Engineer: The target is a TFIIB-type zinc ribbon-containing protein from Anaerolineales. The site mixes exposed strand backbone with greasy side chains and polar loops, so a partner has to satisfy hydrogen bonds while covering nonpolar surface. The binder is a 94-residue minibinder.

Target: MSERVRLIPLQCPRCSTPVAAQPDEVAWVCAQCGQGMLLSDEEGVQRLDVFFSSAVPSGKVGNPFWVARGVVRPLVRQTYQGDASQEMHTWWAVPRLFFIPAFRLKIEESVALGVKYLLQPVRMEVGSPVPFKPVVVSPEDLVPLAEFMVMNIEAERKDALREFRFEIGLDSPQLWILP

Starting binder: DDDVPYAVSDNYDAFLKIVGKKDQRFRLISPDGEREPVQLRKVRIEEDDDGKLVITLKLQNLDDPDVTIYVTFVVDDDGKIYIDDVKIRRRRRR

Modelled complex:
Amino acid sequence: MSERVRLIPLQCPRCSTPVAAQPDEVAWVCAQCGQGMLLSDEEGVQRLDVFFSSAVPSGKVGNPFWVARGVVRPLVRQTYQGDASQEMHTWWAVPRLFFIPAFRLKIEESVALGVKYLLQPVRMEVGSPVPFKPVVVSPEDLVPLAEFMVMNIEAERKDALREFRFEIGLDSPQLWILP
Amino acid sequence: DDDVPYAVSDNYDAFLKIVGKKDQRFRLISPDGEREPVQLRKVRIEEDDDGKLVITLKLQNLDDPDVTIYVTFVVDDDGKIYIDDVKIRRRRRR
Repeated sequence: MSERVRLIPLQCPRCSTPVAAQPDEVAWVCAQCGQGMLLSDEEGVQRLDVFFSSAVPSGKVGNPFWVARGVVRPLVRQTYQGDASQEMHTWWAVPRLFFIPAFRLKIEESVALGVKYLLQPVRMEVGSPVPFKPVVVSPEDLVPLAEFMVMNIEAERKDALREFRFEIGLDSPQLWILP
Repeated sequence: DDDVPYAVSDNYDAFLKIVGKKDQRFRLISPDGEREPVQLRKVRIEEDDDGKLVITLKLQNLDDPDVTIYVTFVVDDDGKIYIDDVKIRRRRRR
């Protein structure tokens, strides 16, 4: 197996303007031409559609989220006491919209915010571009984060959860700048 | 042996445009998939004993400023660019 090092130049794929990225940033909007950008380890800097919610207040910095539709299939639910399986099956019977924070947060805060928006989805209407916090979460990291959100929801039901196993599939995520 | 090094471009003129920009930033991807944010500090272009162009980039690790990475490229007769060597240097501080 050949060993190789790769250097990916941080430039806008549309206009070649250099990107002034923070060390851990993985997505940007070009300051020159407005093109959204995502770092791919395999493809280099790729074009990305970035959606801006009109709900971001004037003069505020938006919060980036990866938004994806998820299907959760429960497999095993064991409890020490109680049985919330019916609530679980009812809730996950339909696909749910996952909002995964893409800006710097402690893991506990990220999960709590994601669960909040999963339970009370934000209405997303497209507005004008606004400044937003650095995007530091890669799409490759979304499934583990979504799994923590599912575990958090199921651990908070009114039974004494012992073991919970499930499968999750996320569709193609979109980057949304939300309030 | 087919250990072809990965380069930022397979075209010399395009490569020069990239590394000619002041303080050009890159993501360095190691063979194990680790991503390192690096910034170009110096470009050195010279000829080897065979008359082939050798280009050395001095890159500073932005997450660990004591670490400098030197990437050496060789340009072949067809104008293709290959990574010839990668050296990592750590400055020792107290």

How do they meet?

Analyst: The structures and binding outcomes here are computational estimates, and none has been measured. The binder's first strand pairs with the target's, with binder R25, R27 and I29 making backbone hydrogen bonds to target L10, I8 and R6.

Engineer: What does D2R/R27T do to the starting design?

Analyst: The modelled interaction gets much weaker, with no reliable pose. Binder D2, in a loop, had no steady contact, whereas R27 lay against target L10 and L39 and hydrogen-bonded to the backbone of Q22, P23 and E25. Threonine probably cannot reach that loop, but the two changes are not separated.

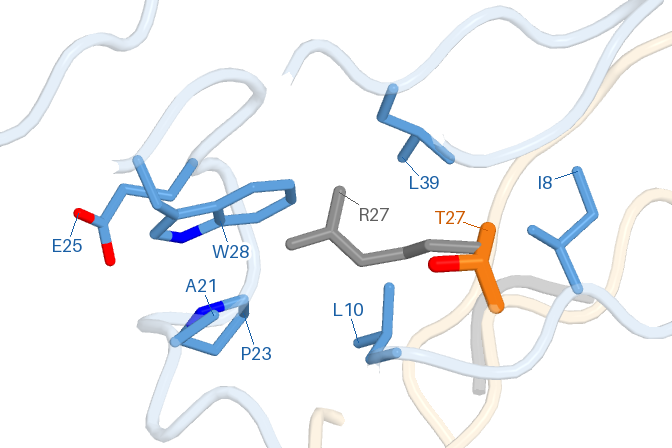
R27T near target I8, L10, P23, E25 and L39, with the old side chain gray, the new one orange and target residues blue. In every panel, a dashed line is a polar contact in that particular model; the description keeps to bonds found in a majority of the models.

Engineer: And I18L/L28A?

Analyst: That weakens the modelled interaction. In the binder's helix, leucine at 18 still meets target P9. On the first strand, L28 covered target V5 and L7, which alanine only grazes. Lost nonpolar cover is a plausible cause, though binder V8 and Q24 also lose contacts.

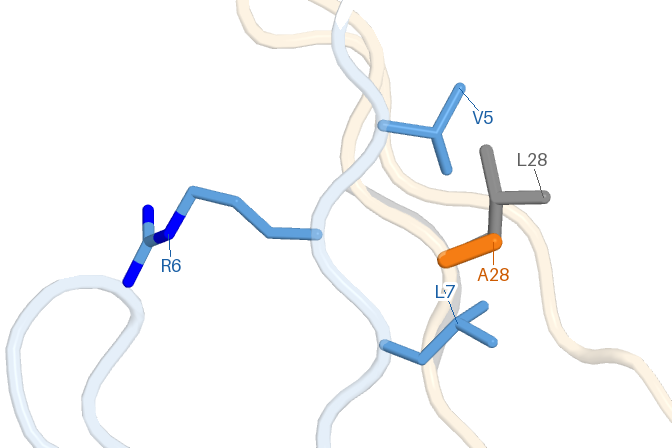
L28A beside target V5, R6 and L7.

Engineer: What about Q24G/F26H?

Analyst: The predicted interaction is far weaker, and the binder's placement is uncertain. Its loop residue Q24 hydrogen-bonded to target Q11, and strand residue F26 rested on target L7, I8 and P9. Glycine removes a side chain and histidine brings polarity to a greasy patch, so either could matter.

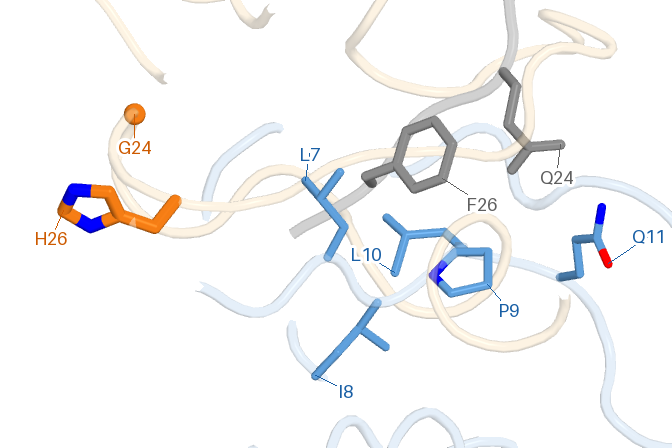
Q24G/F26H laid onto the earlier design's pose, near target L7, I8, P9, L10 and Q11.

Engineer: How does Y6I/Q24Y fare?

Analyst: The modelled interaction weakens sharply, leaving no trustworthy pose. Y6, in the binder's opening loop, lay against target R6. Losing that ring or replacing the glutamine beside target Q11 could be responsible.

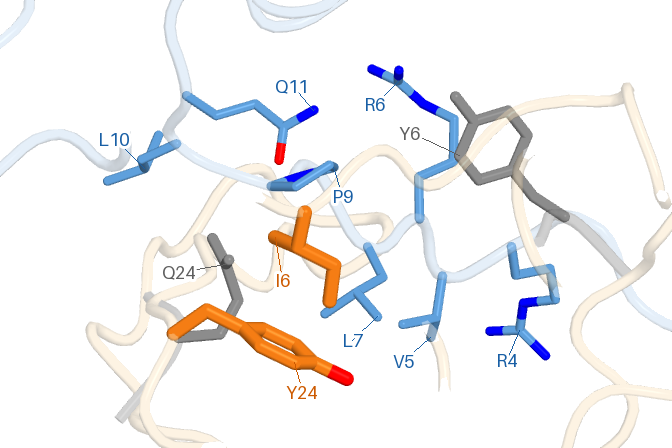
Y6I/Q24Y with target R6, L7, P9, L10 and Q11.

Engineer: What happens with R27A alone?

Analyst: The modelled interaction gets weaker. Alanine keeps the backbone bond to target I8 and touches L10, but gives up the hydrogen bonds to the Q22–E25 loop. In this setting, arginine's reach seems useful.

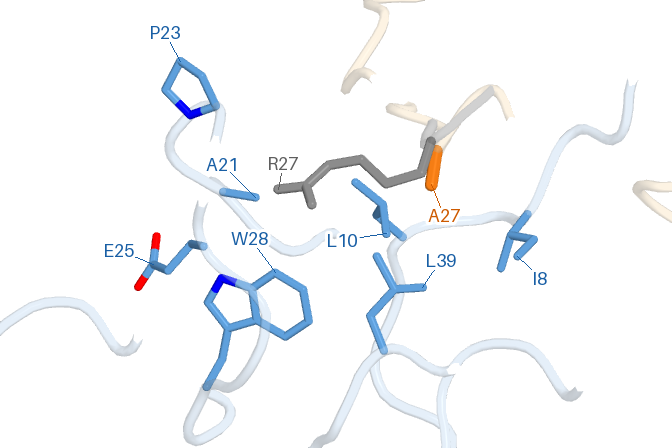
R27A near target I8, L10, P23, E25 and L39.

Engineer: And F26V?

Analyst: It makes the predicted interaction much weaker, with no dependable pose. This change stands alone, which suggests valine is too small to replace the ring over target L7, I8 and P9.

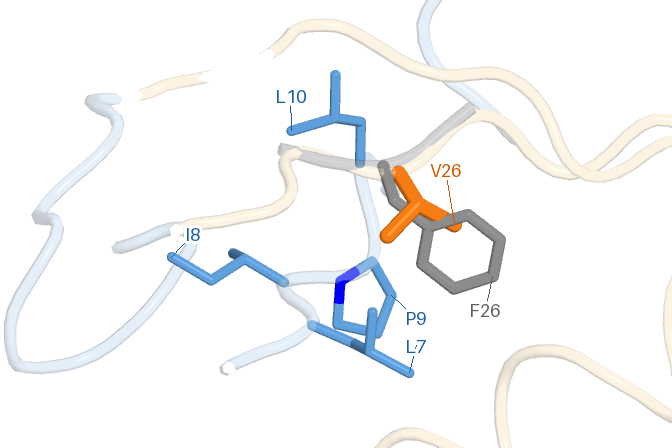
F26V beside target L7, I8, P9 and L10.

Engineer: What does Q24M do?

Analyst: The modelled interaction gets stronger. Glutamine engaged only target Q11, while methionine lies across P9, L10, Q11 and P18. Binder K21 now supplies a hydrogen bond to Q11. A flexible nonpolar chain appears to suit this proline-lined surface, and the variant becomes the working design.

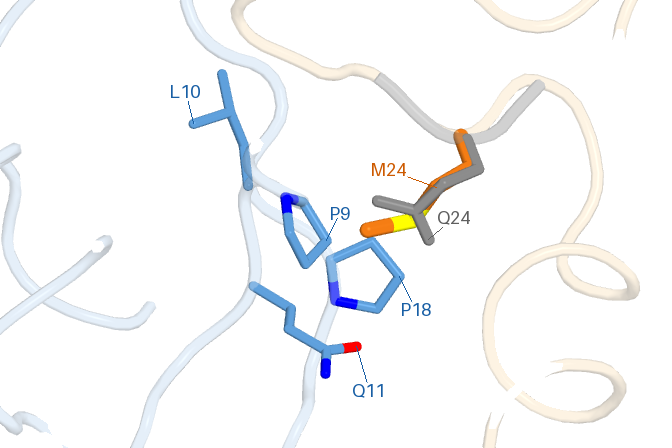
Q24M among target P9, L10, Q11 and P18.

Engineer: From there, Y6L/M24P?

Analyst: The modelled interaction becomes far weaker, and no pose is convincing. The binder loses both the ring against target R6 and methionine's reach toward P9 and P18. Proline may also distort the loop, but the effects cannot be separated.

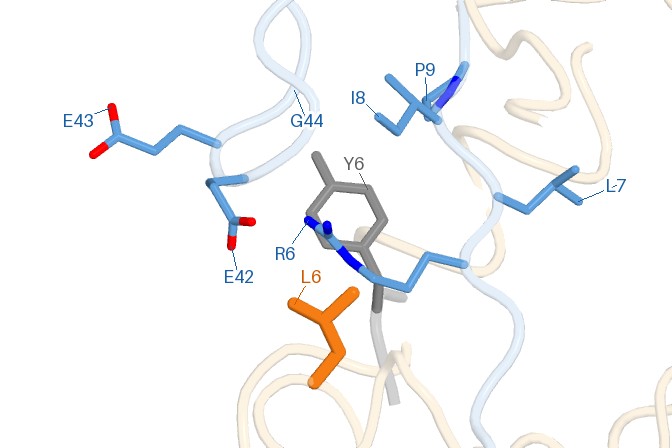
Y6L from the paired variant, laid onto the earlier design's pose near target R6, L7, I8 and P9.

Engineer: How does R27A behave with M24 present?

Analyst: Here the predicted interaction weakens greatly. The backbone bond to target I8 survives and alanine touches L39, but the bonds to the target's Q22–E25 loop disappear again. Methionine apparently does not compensate.

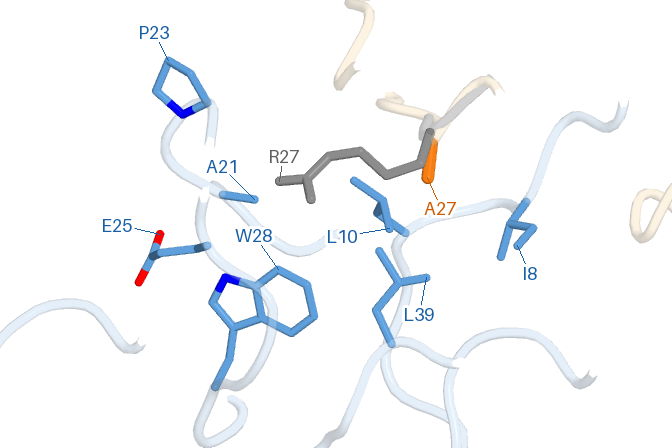
R27A in the M24 design, near target I8, L10, P23, E25 and L39.

Engineer: And R27I?

Analyst: Much weaker, in the model. Isoleucine keeps the strand pairing and meets target L10, but its side chain cannot hydrogen-bond to the loop. Binder K21 and M24 also lose contacts with target S16 and P18, respectively. Nonpolar bulk does not seem to replace arginine here.

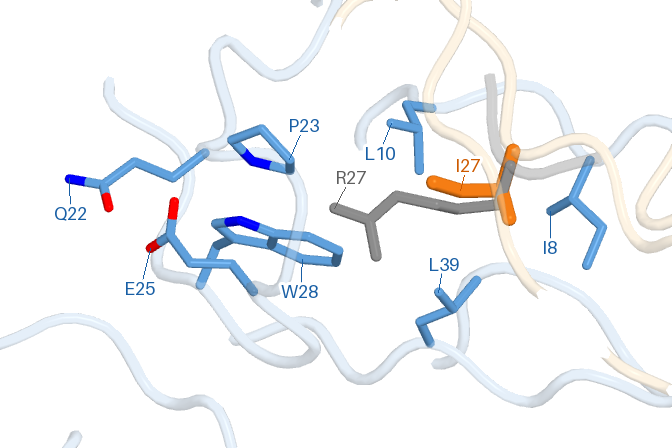
R27I near target I8, L10, Q22, P23, E25 and L39.

Engineer: What about P37I, on the binder's second strand?

Analyst: It strengthens the modelled interaction. Proline touched target P23, while isoleucine reaches both P23 and L10, plausibly covering more greasy surface. Binder R27 gives up target L10 and its bond to Q22, and forms a salt bridge with D41. The working design now carries M24 and I37.

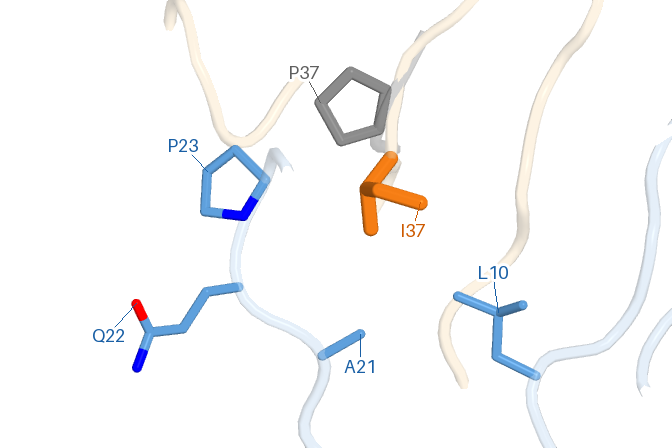
P37I beside target L10, A21, Q22 and P23.

Engineer: What does M24Q/I69V do?

Analyst: The modelled interaction gets far weaker. Position 69, on the binder's fourth strand, has no steady target contact with either residue. Glutamine at 24 only brushes the target, losing methionine's packing against P9 and P18. That fits the earlier gain from methionine, although I69V could contribute through the fold.

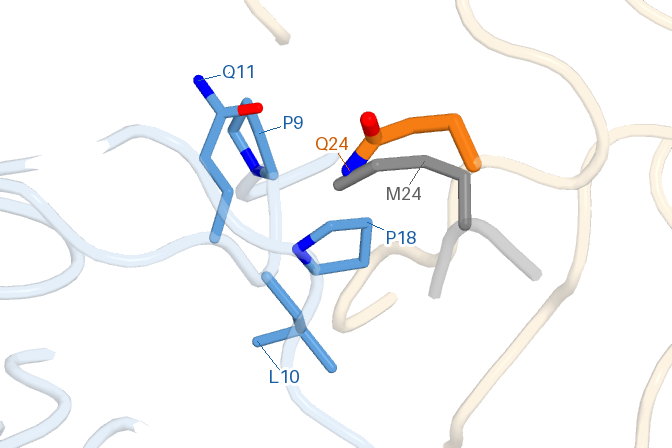
M24Q near target P9, L10, Q11 and P18.

Engineer: And A7S, in the binder's opening loop?

Analyst: The modelled interaction is essentially unchanged. Alanine had no steady contact, and serine hydrogen-bonds to the backbone of target V5 and L7. Those bonds may merely replace bonds to water. The working design keeps alanine.

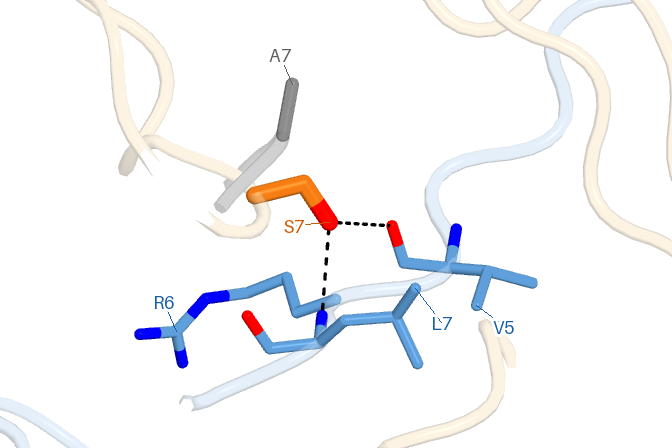
A7S beside target V5, R6 and L7.

Engineer: How about F26L?

Analyst: The predicted interaction gets much weaker. Leucine touches the same target residues, L7, I8 and P9, so the contacts do not explain it. Taken with valine, the result suggests that the broad, flat ring matters.

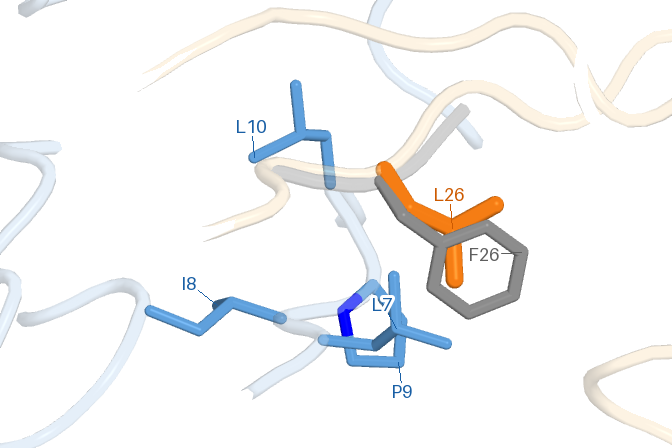
F26L against target L7, I8, P9 and L10.

Engineer: What happens with R27A/D63A?

Analyst: The modelled interaction gets stronger. Alanine at 27 loses the salt bridge to target D41 but keeps the I8 backbone bond and L39 contact. Binder L28, I29 and R35 gain packing on target V5, I8 and L39, respectively. At binder loop position 63, alanine replaces aspartate against target P23.

Removing a charge beside proline may help, and I37 may have made arginine dispensable. Neither change is tested alone in this background, so neither gets the credit. Both enter the working design.

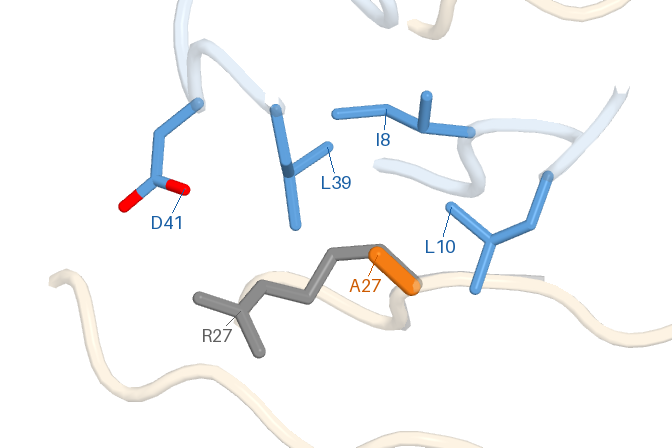
R27A from the paired variant, near target I8, L10, L39 and D41.

Engineer: And V8E?

Analyst: The modelled interaction stays about the same. Binder V8 touched target L7 and P9 and made a backbone bond with L7, whereas glutamate has no steady contact. This loop's contacts may contribute little. Valine stays.

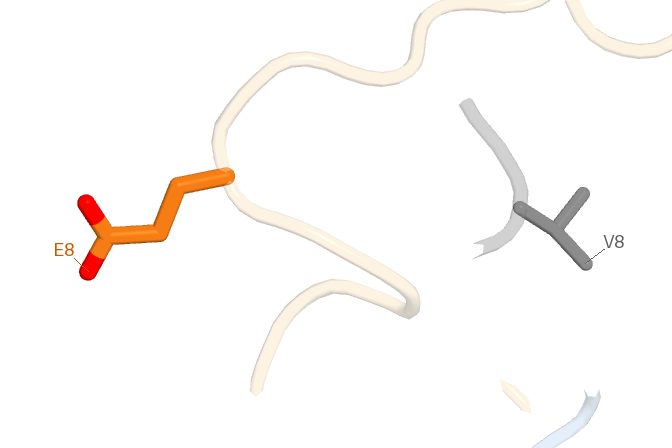
V8E with the old binder laid onto the new pose, and no target residue close enough to be drawn.

Engineer: Which design comes out best overall?

Analyst: The one carrying Q24M/R27A/P37I/D63A. Its modelled interaction is far stronger than the starting design's, and its interface is confidently predicted.

Final binder: DDDVPYAVSDNYDAFLKIVGKKDMRFALISPDGEREIVQLRKVRIEEDDDGKLVITLKLQNLADPDVTIYVTFVVDDDGKIYIDDVKIRRRRRR

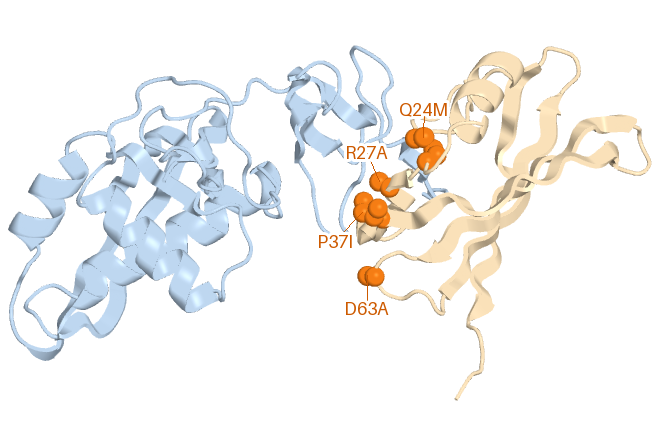
The final complex, with the target pale blue, the binder pale orange and side chains that differ from the start as orange spheres.

Engineer: So what does this target want from a binder?

Analyst: The predictions favor strand pairing through binder positions 25, 27 and 29, with nonpolar cover alongside. That means phenylalanine at 26 over target L7, I8 and P9, methionine at 24 against P9 and P18, and isoleucine at 37 over L10 and P23. Leucine at 28 and tyrosine at 6 look worth keeping, though the evidence comes from paired changes.

Position 27 depends on its neighbors: arginine is favored alongside binder P37 and D63, while alanine works with I37 and A63. The predictions argue against smaller aliphatic residues at 26 and against removing R27 with those original neighbors in place. They show no benefit from the polar changes at 7 and 8.